User: The target is a DUF2493 domain-containing protein: MRVLVTGGRYFNLVDEVHRVLSRVHQKHGIEELGEGWATGADELCRLWALAHGIPVASYEANWKTFGGRAGIMRNASMLRAFKPDLAIAFPGGDGTRDMRYRLREARVPTMVGRFTDTSETALAWDLWRPGH

The starting design is an 80-residue minibinder: QIPKYKNKKNQRAAIKYVIIVLEHMLENGNYDKEIIAELAEIIAGIDAYLGEKIKRYSKNPTEKSVKELLKESKELLKKT

Modelled complex:
């Protein structure tokens, strides 16, 4: 299964990253992980994948060339090139919301994590599927 | 089965992951035995002695034992 991850640059719930990726890997087998070379969710997922011997496809935004539009442009090209079977969206900002919208339009099943309280210490997961 | 690491870049990434997990546990005071046991398997493919030590410590983890594992993991990163 080709798994794309997205989430905030400051996302830091390491044990939640470990749990969700390990569960998906155990249940389906992760063949390759796609991520956007940002801090936070991207970095934690990249390190988890490398620690488990899983290939990583990294899609760095070109901030130098495209400035504030670089993240959105990277999201579009990443989704088109990686062709995920499943996505995992951790809590994040505008870039994460943009990717979630693109995943929905591309009809990619997506696990969406949301904080369960105001202290932001745990996640609940919802699965979005096309046609449901 | 955790595959053996064939290059230093992948070994370093795995050690960094272990360090980040242990640091997070110390910040939260929550020493999940099953997660620490999984970290032992990751490290055993790089350093069998440290991997076995992490496995032993996973049976009854404490702040002190996790601080020791973190220190030794950082030392492993430096020589990897």
């Amino acid at each position: 299964m080709r798994v794309l991850v997205t989430g905030g640059r400051y996302f830091n719930l390491v044990d939640e990253v470990h749990r969700v990726l390990s569960r998906v890997h155990q249940k389906h087998g992760i063949e390759e992980l796609g991520e956007g070379w940002a801090t936070g969710a991207d970095e934690l997922c990249r390190l988890w994948a490398l620690a488990h011997g899983i290939p990583v496809a990294s899609y760095e935004a070109n901030w130098k060339t495209f400035g504030g539009r670089a993240g959105i442009m990277r999201n579009a090209s990443m989704l088109r090139a990686f062709k995920p079977d499943l996505a995992i969206a951790f809590p994040g900002g505008d870039g994460t919301r943009d990717m979630r919208y693109r995943l929905r339009e591309a009809r990619v099943p997506t696990m969406v994590g949301r904080f369960t309280d105001t202290s932001e210490t745990a996640l609940a997961w919802d699965l979005w599927r096309p046609g449901h | 089965q955790i595959p053996k690491y064939k290059n230093k870049k992948n070994q370093r990434a795995a050690i960094k992951y272990v360090i980040i997990v242990l640091e997070h546990m110390l910040e939260n005071g929550n020493y999940d035995k099953e997660i620490i046991a999984e970290l032992a398997e990751i490290i055993a493919g790089i350093d069998a002695y440290l991997g076995e030590k992490i496995k032993r410590y996973s049976k009854n983890p404490t702040e002190k034992s996790v601080k020791e594992l973190l220190k030794e993991s950082k030392e492993l990163l430096k020589k990897t």

Where does it sit?

Reply: Its first two helices lie against a mostly helical patch of the target, with V14, D15 and H18 on one stretch and L47, W48, L50 and A51 on another. All structures and binding effects here are computed estimates, not measurements.

User: Binder E38, in helix 2, hydrogen-bonds to target H18. Does the E38H variant retain less affinity than the starting design?

Reply: Yes, it is predicted to retain far less. The histidine still touches target H18 but hydrogen-bonds to target H52 instead. Losing the acidic partner for H18 probably explains the drop.

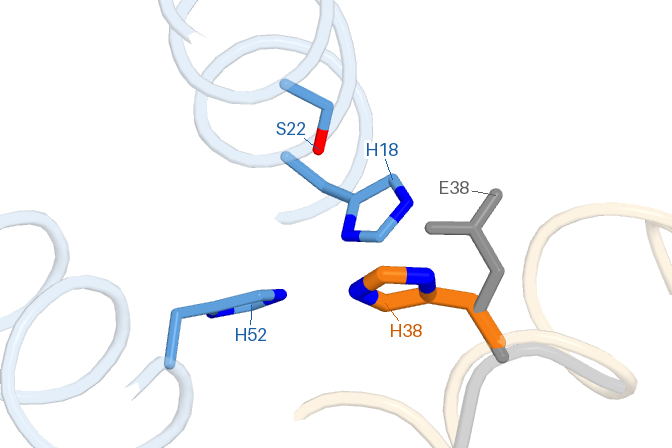
E38H, with the old side chain gray, the new one orange, and target H18, S22 and H52 blue. Each close-up shows one of several predicted models, with close polar atoms joined by dashes; the text counts only contacts that most of the models share.

User: Binder Y17, in helix 1, hydrogen-bonds to target H18 and rests against L47, W48 and A51. Does Y17F leave the target bound more firmly?

Reply: No, much less firmly in the prediction. No reliable binding arrangement emerges. Phenylalanine lacks only the hydroxyl, which suggests that its hydrogen bond matters.

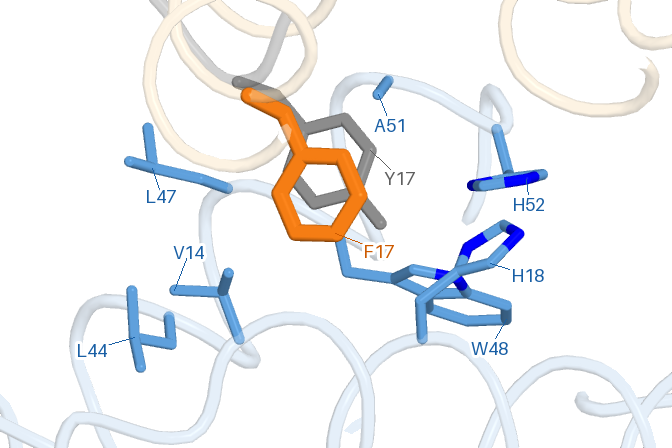
Y17F beside target H18, L47, W48 and A51.

User: Any binding penalty from E38L, which replaces the glutamate bonded to target H18?

Reply: Yes, a large predicted penalty. The binder's placement becomes uncertain, plausibly because a leucine side chain cannot hydrogen-bond to the histidine.

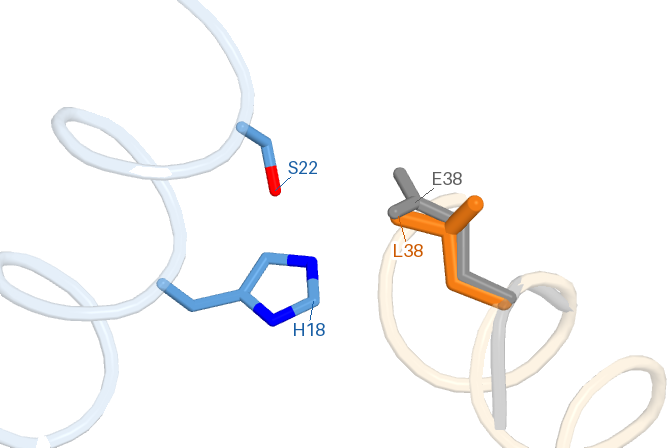
E38L laid onto the earlier design's pose, near target H18 and S22.

User: Binder I42, in helix 2, leans on target A51. Would I42W help or hurt the interaction?

Reply: It is expected to hurt badly. There is no dependable complex to inspect, but tryptophan may be too bulky here.

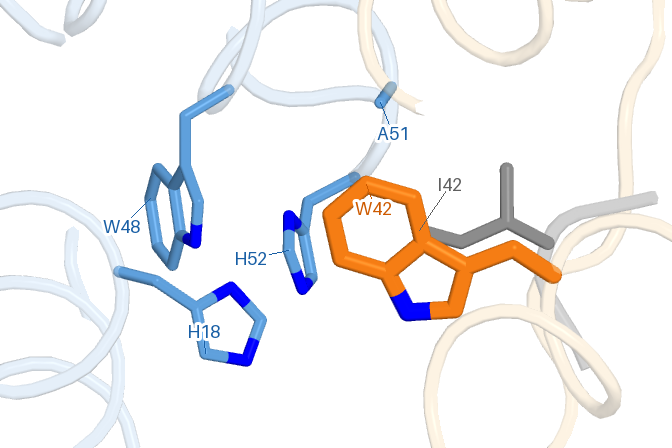
I42W with target H18, W48, A51 and H52.

User: Y17I replaces the ring lying against target H18, L47, W48 and A51. Estimate whether it improves, impairs or maintains binding.

Reply: It greatly impairs predicted binding, and the binder finds no convincing position. Isoleucine has neither ring nor hydroxyl, so hydrophobicity alone seems insufficient.

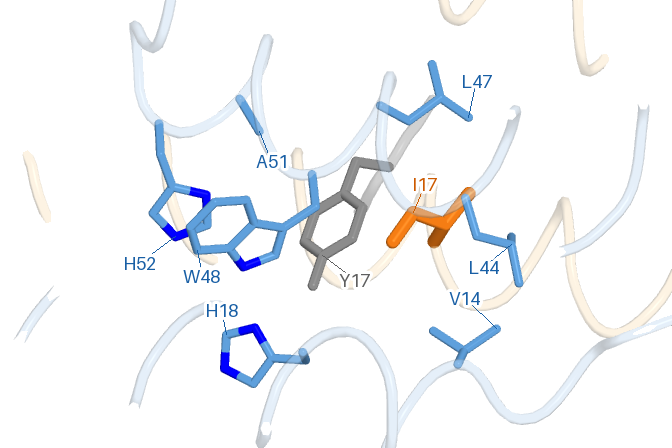
Y17I near target H18, L47, W48 and A51.

User: Binder I20, in helix 1, contacts target V14. Does I20M retain less affinity than the working design?

Reply: Yes, far less, as modelled. Methionine reaches target L44 and L47 as well as V14, so the contacts don't explain the loss. The starting sequence remains the working design.

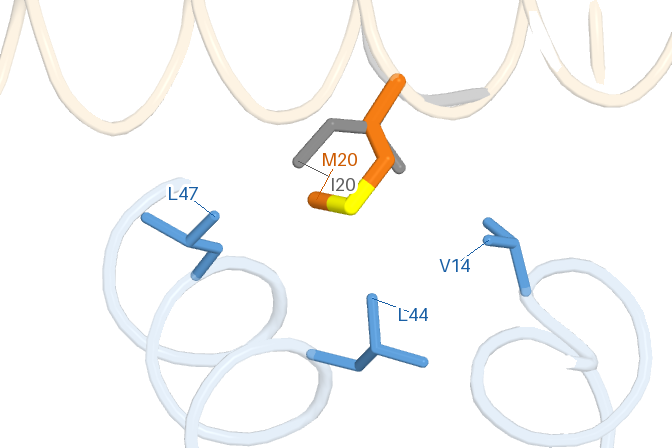
I20M with target V14, L44 and L47.

User: E38D shortens the acid bonded to target H18. Is the target held more firmly?

Reply: Yes, the predicted hold is much firmer. Aspartate keeps the hydrogen bond, and binder I42 gains contact with target H52. The shorter side chain may draw helix 2 closer. E38D joins the working design.

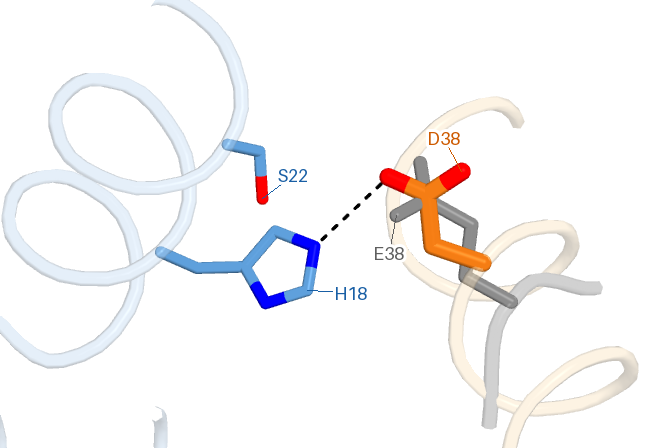
E38D beside target H18 and S22.

User: Binder I35, in helix 2, now lies against target D15, H18 and R19. Any penalty from I35S?

Reply: Yes, a heavy computed penalty. Serine only grazes H18. Binder D32 also loses its salt bridge to target R19, and binder V21 its contact with target V14. Isoleucine's bulk probably braces this part of the interface.

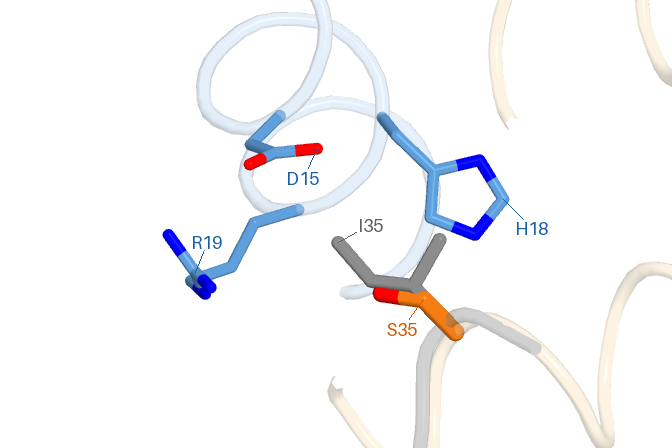
I35S with target D15, H18 and R19.

User: Would I20H, replacing the isoleucine against target V14, help or hurt?

Reply: Hurt, and severely, by the prediction. Histidine just brushes target V14 and L47. Taken with methionine, this suggests that the nonpolar patch prefers isoleucine's compact, branched shape.

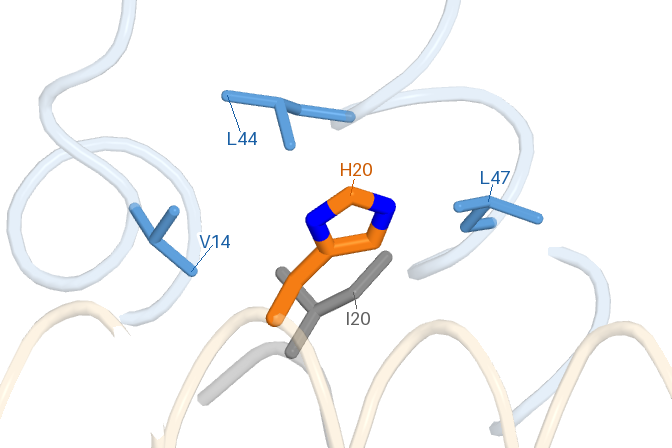
I20H near target V14, L44 and L47.

User: Binder N10, in helix 1, hardly reaches target L50. What is your estimate for N10L?

Reply: It likely maintains binding, with the prediction about level. Leucine makes the same glancing contact, probably too peripheral to matter. The working design keeps N10.

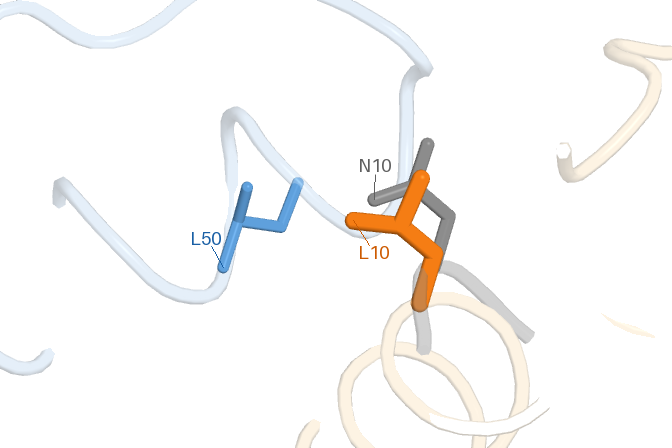
N10L beside target L50.

User: Binder D38 hydrogen-bonds to target H18. Does D38K retain less affinity than the working design?

Reply: Yes, predicted affinity falls sharply, with no well-defined complex. A long, positive lysine is presumably a poor substitute for the acid that pairs with H18.

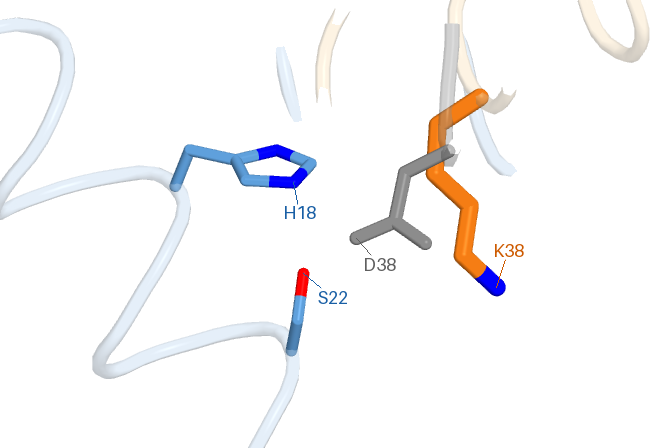
D38K with target H18 and S22.

User: Binder K33, in helix 2, has no consistent contact with the target. Does K33Q make binding firmer?

Reply: No, it is modelled as about equally firm. Glutamine makes no lasting contact either, which probably explains why. The change is not carried forward.

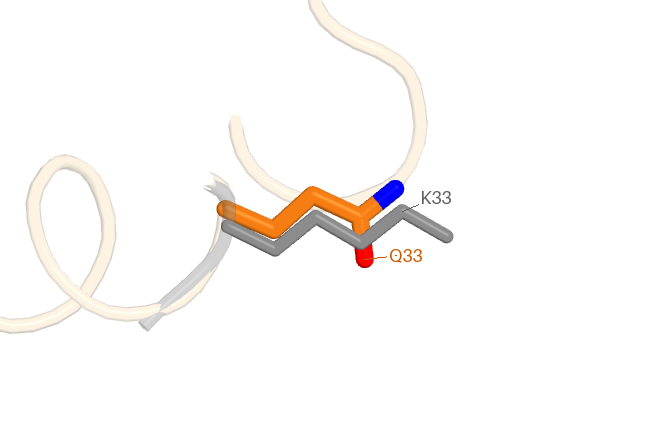
K33Q, with no target residue close enough to draw.

User: Binder I42 sits against target A51 and H52. Any binding penalty from I42R?

Reply: Yes, a steep one is predicted. Arginine touches the same residues, but binder D38 switches its hydrogen bond from target H18 to H52. The added positive charge may pull the aspartate out of place.

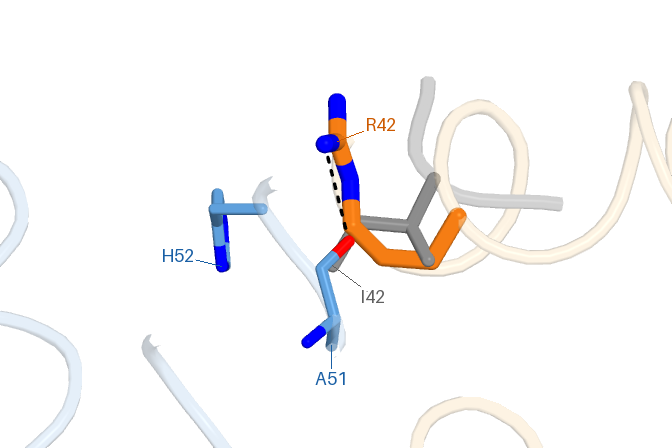
I42R beside target A51 and H52.

User: Binder A14, in helix 1, meets target A51. Would A14M help or hurt?

Reply: This step hurts computed binding considerably. Methionine still meets A51, but binder I42 loses target H52. The larger side chain may wedge the surfaces apart.

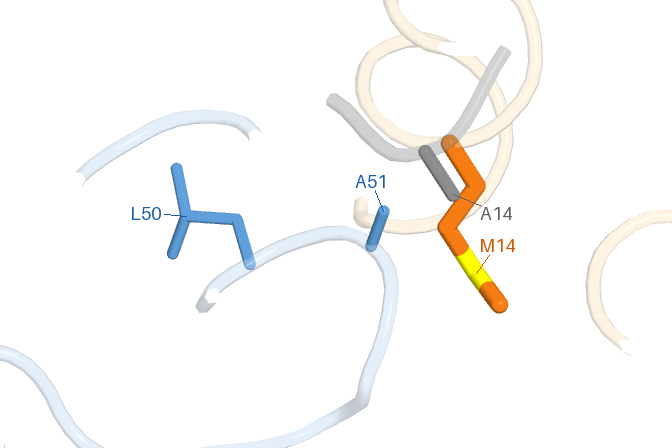
A14M with target L50 and A51.

User: Binder V21, in helix 1, rests on target V14. Estimate whether V21S improves, impairs or maintains binding.

Reply: It likely improves it, according to the prediction. Serine only skims target V14 and D15, while binder Y17 gains contact with V14. A smaller neighbour may let the tyrosine settle against that valine. V21S joins E38D in the working design.

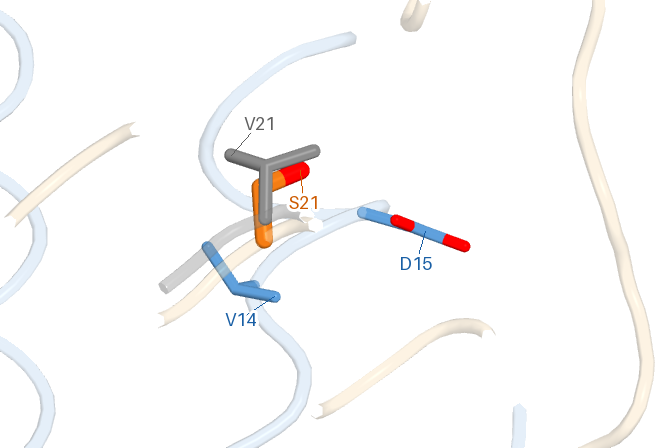
V21S near target V14 and D15.

User: Binder Y17 now touches target V14, L47, W48 and A51 and hydrogen-bonds to H18. Does Y17L retain less affinity?

Reply: Yes, it is expected to retain far less. Leucine contacts target H18, L47 and W48 but not V14 or A51. Binder S21 picks up a hydrogen bond to H18, while binder D38 loses that histidine altogether. Tyrosine's ring and hydroxyl together appear to organize the site.

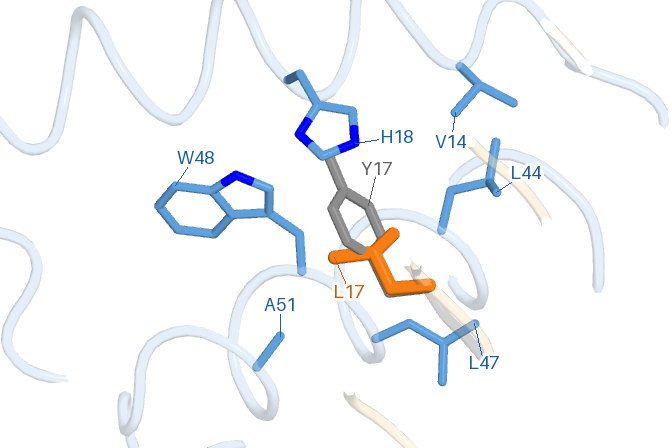
Y17L with target V14, H18, L47, W48 and A51.

User: Which design is best overall?

Reply: V21S+E38D is predicted to bind far better than the start, with a confidently modelled interface. Its sequence is: QIPKYKNKKNQRAAIKYVIISLEHMLENGNYDKEIIADLAEIIAGIDAYLGEKIKRYSKNPTEKSVKELLKESKELLKKT

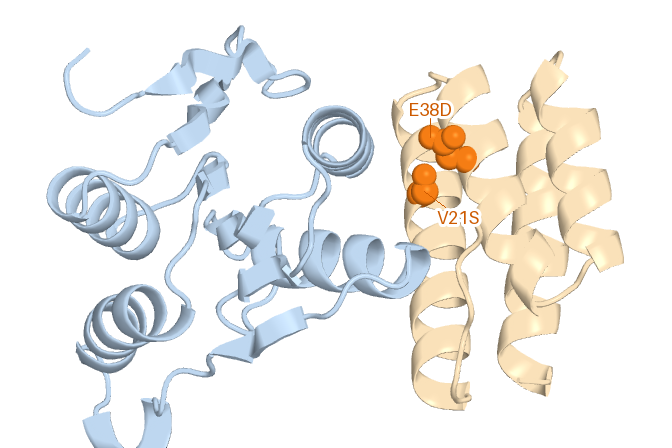
The whole complex, with the target pale blue, the binder pale orange, and the V21S+E38D side chains as orange spheres.

User: What does this target want from a binder?

Reply: The predictions favor two hydrogen-bond partners for target H18: a tyrosine at binder position 17, which also covers the neighbouring hydrophobic patch, and an acid at 38, preferably aspartate.

Around them, they favor isoleucines at 20 against target V14, at 35 against D15, H18 and R19, and at 42 against A51 and H52. Small residues suit binder positions 14 and 21, namely alanine and serine. Binder Y5 and H24 bond to the target's backbone, A13 touches target L50, and D32 pairs with target R19, though no step changes these four.

The predictions argue against replacing binder Y17, even with phenylalanine, or giving up the acid at 38. They also disfavor methionine or histidine at 20, serine at 35, and extra bulk at 14 or 42. The changes tried at 10 and 33, which have little or no contact with the target, make little predicted difference.